# Tuning a minibinder against an archaeal medium-chain acyl-CoA ligase

The target, a medium-chain acyl-CoA ligase from Archaea: MPDGRIRILDRVDDTIKSGGEWIPSSILESIIVDTTTVANAAVLGKPDDEWGEGPVAAVTPVDDTFEKESVYDQLTKAVEKGQINDWWIPDEIFTLDELPLTSTSKIQKETLRERLDLKHS

The starting binder: SPMSLQELNRAAIKIGKIRYLKENGIKINEDGSDKGLSSKVMRAYIKLAKKIFKKMKAAQEAAQ

Computed backbone of the complex, before any changes:
Amino acid sequence: MPDGRIRILDRVDDTIKSGGEWIPSSILESIIVDTTTVANAAVLGKPDDEWGEGPVAAVTPVDDTFEKESVYDQLTKAVEKGQINDWWIPDEIFTLDELPLTSTSKIQKETLRERLDLKHS
Amino acid sequence: SPMSLQELNRAAIKIGKIRYLKENGIKINEDGSDKGLSSKVMRAYIKLAKKIFKKMKAAQEAAQ
């Protein structure tokens, strides 16, 4: 790897540190994709001045019937069931036409993080 | 005695939830559950909790 783009950190354990606690992004992603109108989802840490990071989500809809509130409803039910904590609910859900994927259809979160920063400009 | 970040987090969320629900006339479940709370309400009291966390952390650091 020519310019040191790959970090020492193990990408398999993609966790978000928020308020002194680790949030597993994979649990949030699993709940979000259980939303029938969601085709794919990625959860990322977004910098937060006081909590270190807060979770945000990027989703691709199955079709134009998708509404962000359906995703929040799924997450709220998961909180009620004790599957996730209430502060794990993403601060923001971005709707995208596509997510950047590898040749093996894994989400390229570093690329996605870069693209989302450009959308906040 | 000083609280860990996790302890401050949990305290701030509890306080933020109670304050927000009372201020908005939303009934607080006696069993402490989140049953019947919308995502809009949860996101709102978490925003308040972040502000409380910041204040508690600053107050604890100033006392050290």

All structures and binding effects here are computed, not measured.

## 1. Ile13Arg/Arg43Ala

The binder's Ile13, in helix 1, rests on target Trp87, and its Arg43, in helix 2, on target Tyr72 and Ile89. Would Ile13Arg/Arg43Ala strengthen its grip?

Result: No, the predicted grip is far weaker, and the starting design remains the incumbent, our best so far. No reliable pose emerges, leaving either mutation a possible cause.

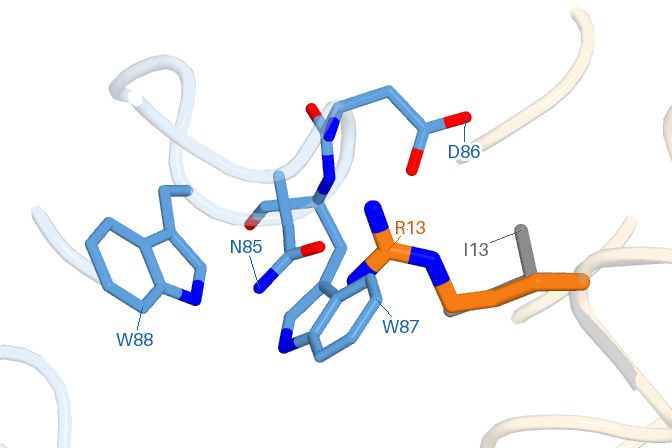
Ile13Arg overlaid on the earlier pose near target Asp86 and Trp87, with the old side chain gray, the new one orange and target residues blue. Each close-up shows one of several predicted models, with close polar atoms joined by dashes; the text counts only contacts that most of the models share.

## 2. Lys50Glu/Lys57Glu

In helix 2, Lys50 touches target Trp51 and forms salt bridges with target Asp48 and Asp91, while Lys57 has no steady partner. If we introduce Lys50Glu/Lys57Glu, does binding go down?

Result: Yes, predicted binding drops sharply, with no convincing pose. Glu50 probably repels the two aspartates, though Glu57 may contribute.

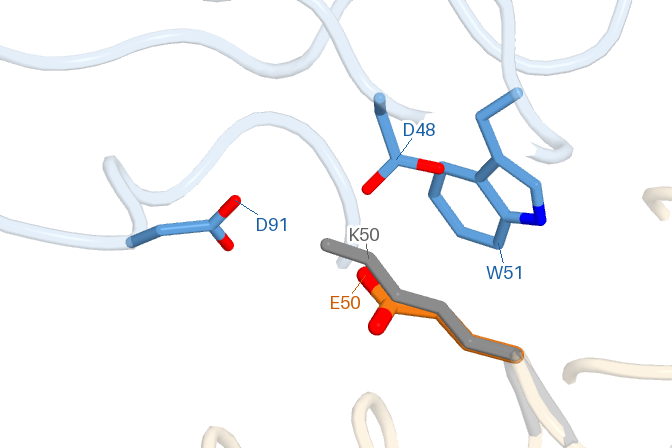
Lys50Glu overlaid on the earlier pose beside target Asp48, Trp51 and Asp91.

## 3. Asn9Thr

Asn9, in helix 1, touches target Gly19 and hydrogen-bonds to its backbone. Does Asn9Thr damage binding?

Result: It doesn't; predicted binding improves, and this becomes the incumbent. Thr9 keeps the hydrogen bond and also reaches target Trp51, although the binder's Met42 slips off target Thr76. Threonine probably suits this spot by offering both a hydroxyl for bonding and a methyl for packing.

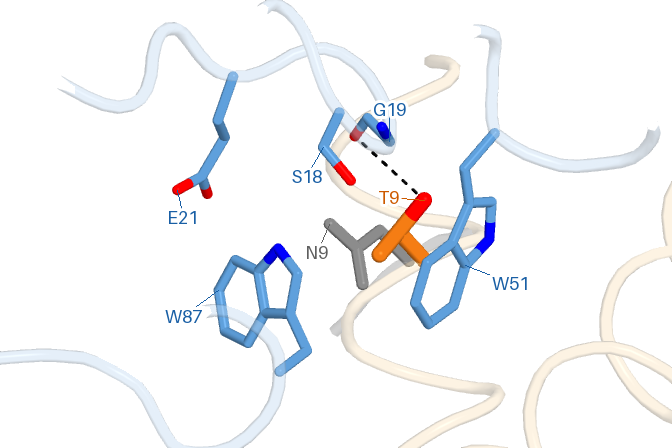
Asn9Thr with target Gly19, Trp51 and Trp87.

## 4. Gly36Asn/Ile46Met

Gly36, in the binder's loop, grazes target Glu80, while Ile46, in helix 2, sits against target Trp51, Asp86 and Trp87. Would Gly36Asn/Ile46Met tighten the grip?

Result: No, predicted binding stays roughly where it was, so the incumbent stands. Asn36 makes a backbone hydrogen bond to Glu80, but Met46 loses Trp51. The gain and loss may cancel.

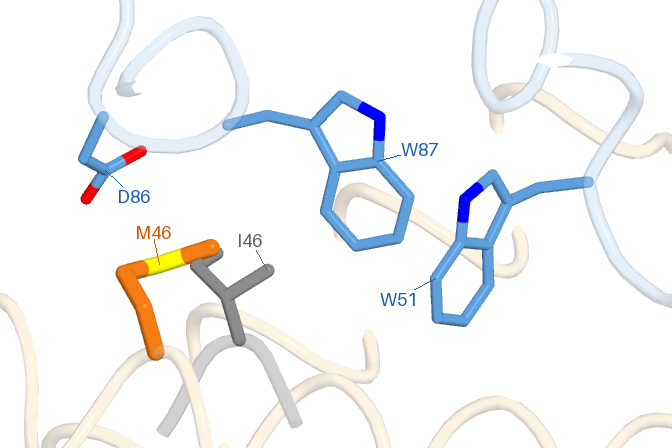
Ile46Met with target Trp51, Asp86 and Trp87.

## 5. Ile28Leu

The binder's loop residue Ile28 has no lasting contact with the target. Does binding fall with Ile28Leu?

Result: No, it holds steady in the prediction, and the incumbent stays. Leu28 is equally detached, which likely explains the indifference.

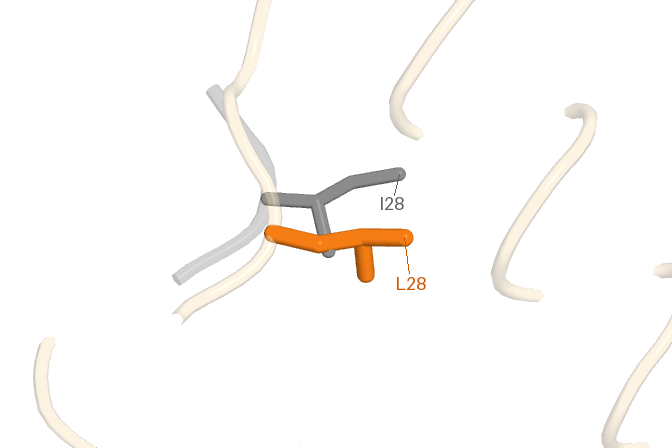
Ile28Leu, with no target residue close enough to draw.

## 6. Arg10Leu/Met42Gln

Arg10, in helix 1, forms a salt bridge with target Glu21 and leans on target Trp87. Met42, in helix 2, touches target Val79 and Ile89. Is Arg10Leu/Met42Gln harmful?

Result: It is; predicted binding suffers badly. Leu10 keeps Trp87 but cannot form the salt bridge, and Gln42 keeps only Ile89. Losing a charge pair and putting an amide on a greasy patch could both hurt.

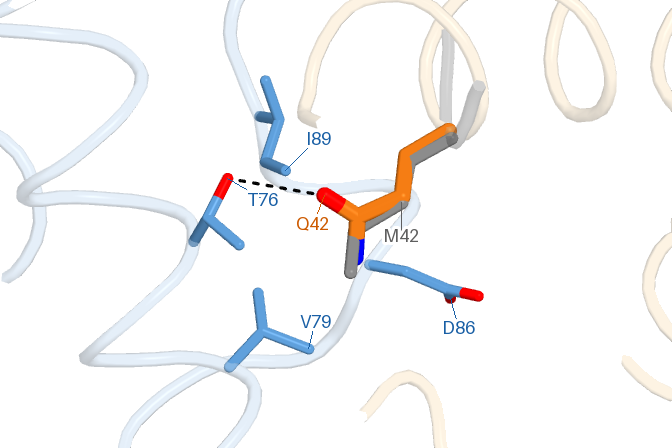
Met42Gln with target Thr76, Val79 and Ile89.

## 7. Ile13Met/Lys50Leu

Ile13 now touches both target Trp51 and Trp87, while Lys50 still pairs with target Asp48 and Asp91. Would Ile13Met/Lys50Leu strengthen binding?

Result: No, the modelled grip weakens greatly, and the pose becomes uncertain. Leucine cannot replace lysine's salt bridges, a plausible cause, but Met13 may also fit poorly.

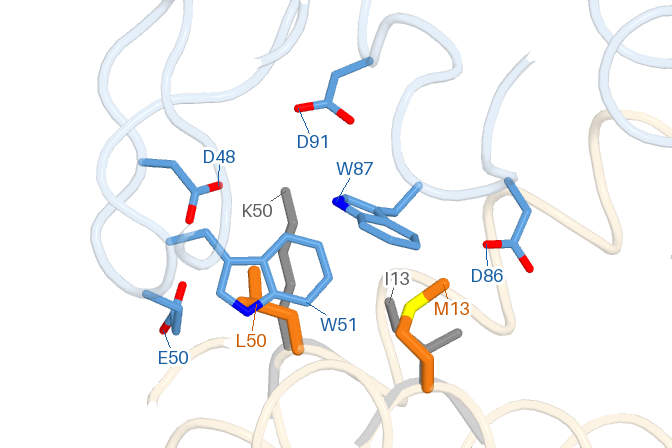
Ile13Met/Lys50Leu overlaid on the earlier pose near target Asp48, Trp51, Trp87 and Asp91.

## 8. Leu37Met

Leu37, in the binder's loop, only brushes target Thr76 and Glu80. If we introduce Leu37Met, does binding go down?

Result: No, predicted binding holds about level, leaving the incumbent in place. Met37 brushes the same pair, apparently too lightly to matter.

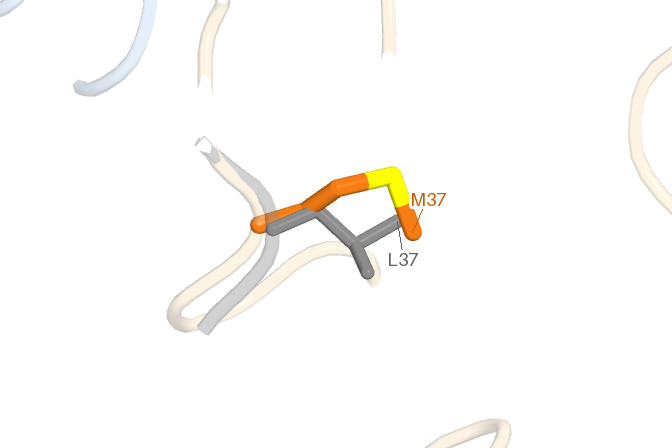
Leu37Met, with no target residue near enough to show.

## 9. Ser39Met

Ser39, in helix 2, lies against target Tyr72. Does Ser39Met damage binding?

Result: It does; computed binding suffers severely. Met39 adds contacts with target Thr76 and Ile89, while the binder's Arg43 loses Ile89. The larger side chain may crowd out its neighbour, so more contact need not mean a better fit.

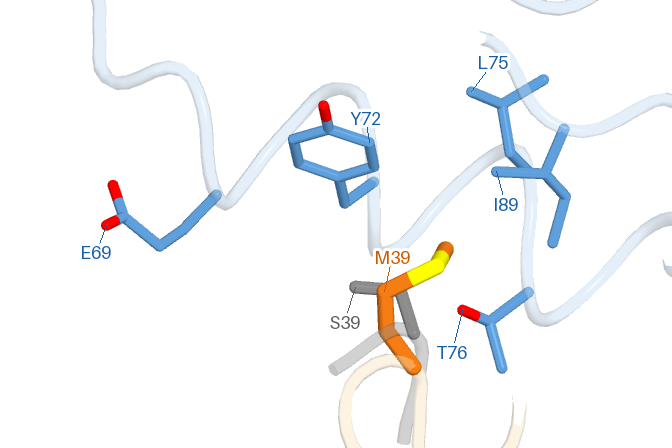
Ser39Met with target Tyr72, Thr76 and Ile89.

## 10. Asp34Met

The binder's loop residue Asp34 touches target Val79 and sits near the like charge of target Asp86. Would Asp34Met improve the grip?

Result: No, predicted binding barely moves, and the incumbent remains. Met34 touches Val79, Asp86 and target Glu80. Any relief from repulsion may be offset by placing a greasy side chain against acids.

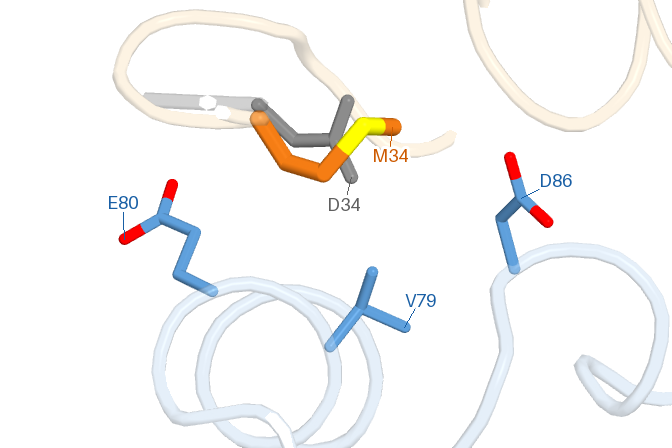
Asp34Met with target Val79, Glu80 and Asp86.

## 11. Ile13Val/Asp34Asn

Ile13 rests on target Trp51 and Trp87, and Asp34 still faces target Asp86. Does Ile13Val/Asp34Asn lower binding?

Result: No, predicted binding goes up, and both mutations join Thr9 in the new incumbent. Val13 keeps both tryptophans, Asn34 hydrogen-bonds to Asp86, and the binder's Thr9 gains Trp87. Turning repulsion into a hydrogen bond is an appealing explanation, but neither mutation is tested alone.

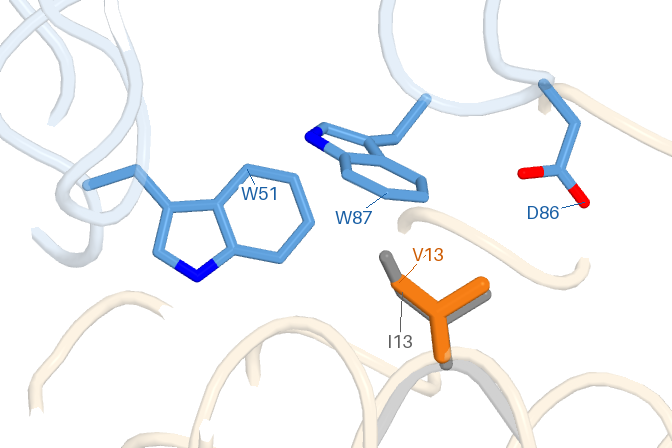
Ile13Val with target Trp51, Asp86 and Trp87.

## 12. Gln6Val/Asn34Lys

Gln6, in helix 1, hydrogen-bonds to target Glu21, as Asn34 does to target Asp86. Does Gln6Val/Asn34Lys hurt binding?

Result: It does; predicted binding suffers. Lys34 forms a salt bridge with Asp86, while Val6 touches Glu21 and target Gly20 without a hydrogen bond. That lost bond may outweigh the bridge, or lysine may simply fit less well.

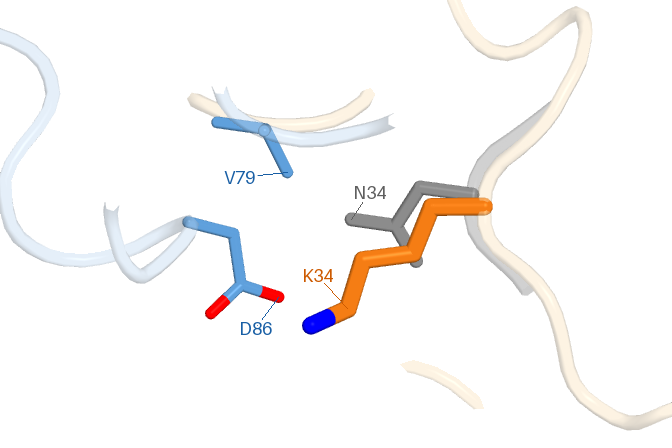
Asn34Lys with target Val79 and Asp86.

## 13. Val13Lys

Val13 nestles against target Trp51 and Trp87. Would Val13Lys strengthen the grip?

Result: No, the predicted grip is much weaker. Lys13 leaves Trp51 and pairs with target Glu21, which loses its salt bridge to the binder's Arg10. The mutation seems to sacrifice hydrophobic packing merely to swap one charge partner for another.

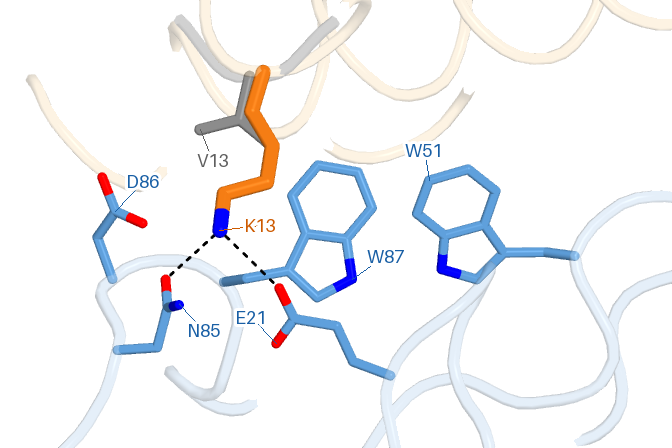
Val13Lys with target Glu21, Trp51 and Trp87.

## 14. Ser38Gly/Ile46Leu

Ser38, in the binder's loop, skims target Thr76, and Ile46 contacts target Trp51, Asp86 and Trp87. If we introduce Ser38Gly/Ile46Leu, does binding go down?

Result: Yes, it drops steeply in the model. Gly38 still skims Thr76, but Leu46 and Val13 both lose Trp51, and Asn34 loses its hydrogen bond to Asp86. Leucine's different branching may disturb the packing, or glycine may loosen the loop.

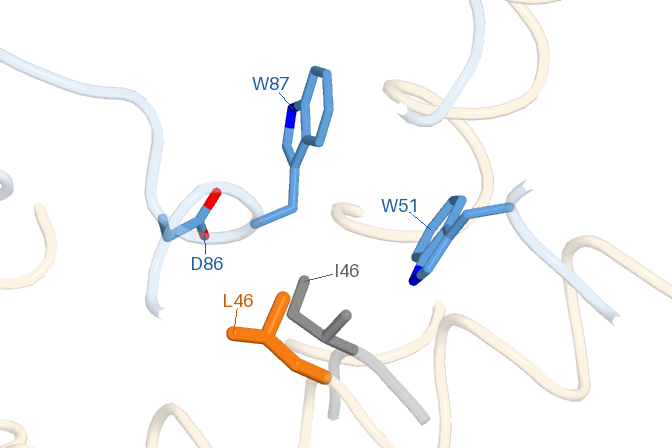
Ile46Leu with target Trp51, Asp86 and Trp87.

## 15. Leu37Tyr/Arg43Trp

Leu37 lightly touches target Thr76, while Arg43 lies along target Tyr72 and Ile89. Does Leu37Tyr/Arg43Trp damage binding?

Result: It does; predicted binding declines. Tyr37 stays peripheral, and Trp43 trades both partners for target Asp91. A rigid ring may be unable to follow the path of arginine's flexible chain, though Tyr37 could share the blame.

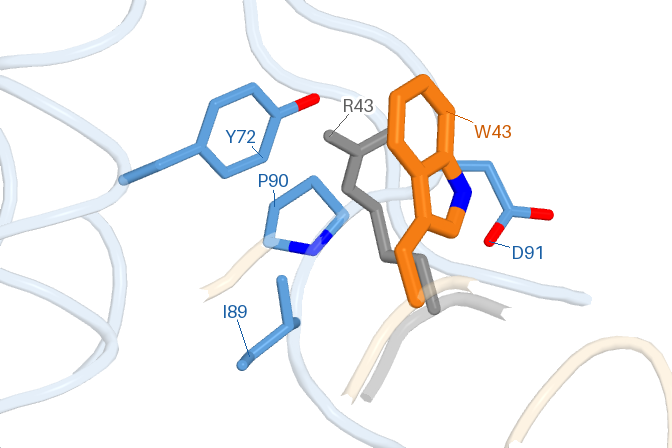
Arg43Trp with target Tyr72, Ile89 and Asp91.

## 16. Leu5Arg/Ser39Arg

Leu5, in helix 1, grazes target Gly19 and Gly20, and Ser39 meets target Tyr72. Would Leu5Arg/Ser39Arg tighten binding?

Result: No, predicted binding is far weaker. Arg5 approaches the like charge of target Lys17, Arg39 gains no new partner, and Thr9's hydrogen bond shifts from Gly19 to Gly20. Repulsion at position 5 and bulk at 39 are both plausible causes.

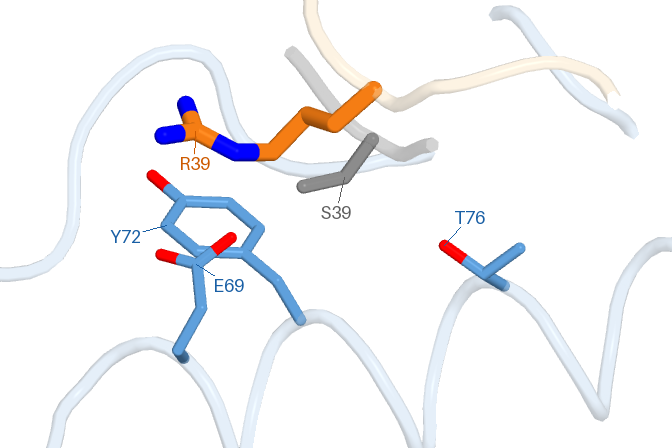
Ser39Arg with target Glu69, Tyr72 and Thr76.

## 17. Leu5Lys/Asn34Gln

Leu5 sits at the edge of target Gly19 and Gly20, while Asn34 touches target Val79 and bonds to target Asp86. Does binding fall with Leu5Lys/Asn34Gln?

Result: Yes, predicted binding drops. Lys5 lies against both glycines and target Trp51, and Gln34 keeps the hydrogen bond. These contacts don't explain the decline.

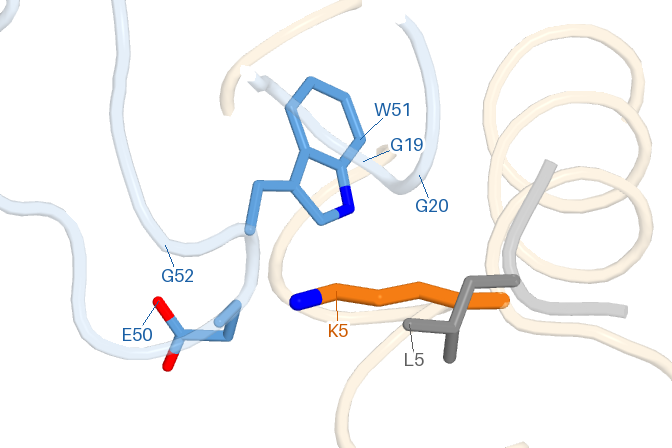
Leu5Lys with target Gly19, Gly20 and Trp51.

## 18. Ile46Phe

Ile46 fits against target Trp51, Asp86 and Trp87. Does Ile46Phe harm binding?

Result: It does; predicted binding suffers heavily. Phe46 keeps both tryptophans but loses Asp86, and the binder's Val13 loses Trp51. The ring is probably too bulky for this shared space.

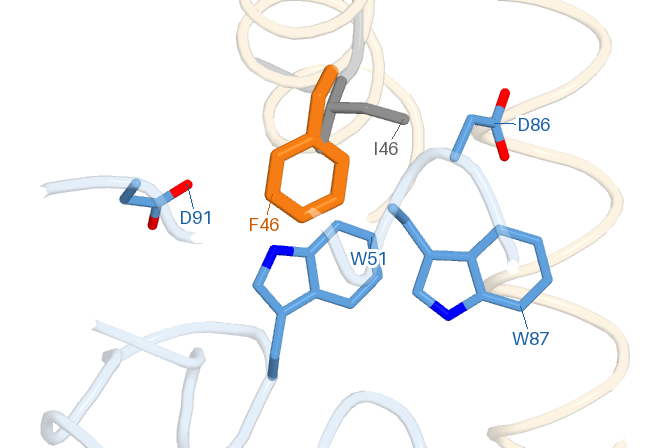
Ile46Phe with target Trp51, Asp86 and Trp87.

## What this target wants

The best design is number 11, carrying Asn9Thr/Ile13Val/Asp34Asn. Its modelled interface is confident, and its predicted binding is far better than the starting binder's.

Its sequence: SPMSLQELTRAAVKIGKIRYLKENGIKINEDGSNKGLSSKVMRAYIKLAKKIFKKMKAAQEAAQ

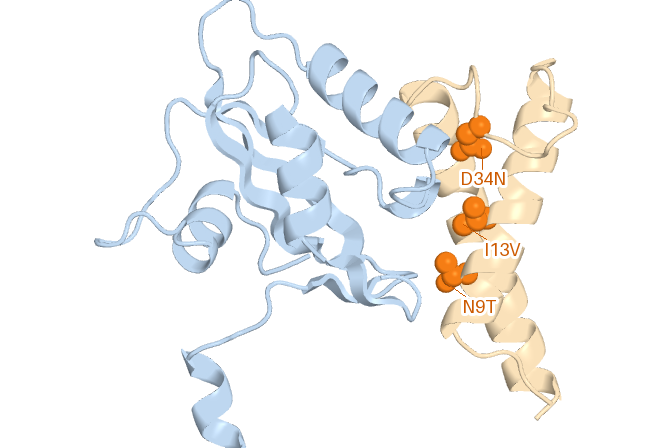
The final complex, with the target pale blue, the binder pale orange and the changed side chains as orange spheres.

The predictions favor compact, branched side chains against target Trp51 and Trp87: threonine at binder position 9, which also bonds to the target's Gly19 backbone, valine or isoleucine at 13, and isoleucine at 46. Methionine at 46 appears tolerable, though it is tested only in a pair.

Around this core, they favor partners for the target's acids: Gln6 and Arg10 for Glu21, Asn34 for Asp86, and Lys50 for Asp48 and Asp91. That evidence comes from paired mutations. Tyr45, which bonds to target Asp86, and Phe53, which rests on target Glu50 and Trp51, are never varied.

Against target Tyr72, Thr76 and Ile89, the models prefer a small Ser39 beside the long, flexible Met42 and Arg43. They argue against positive charge at 13, bulk at 39, an aromatic ring at 46 and losing the positive charge at 50.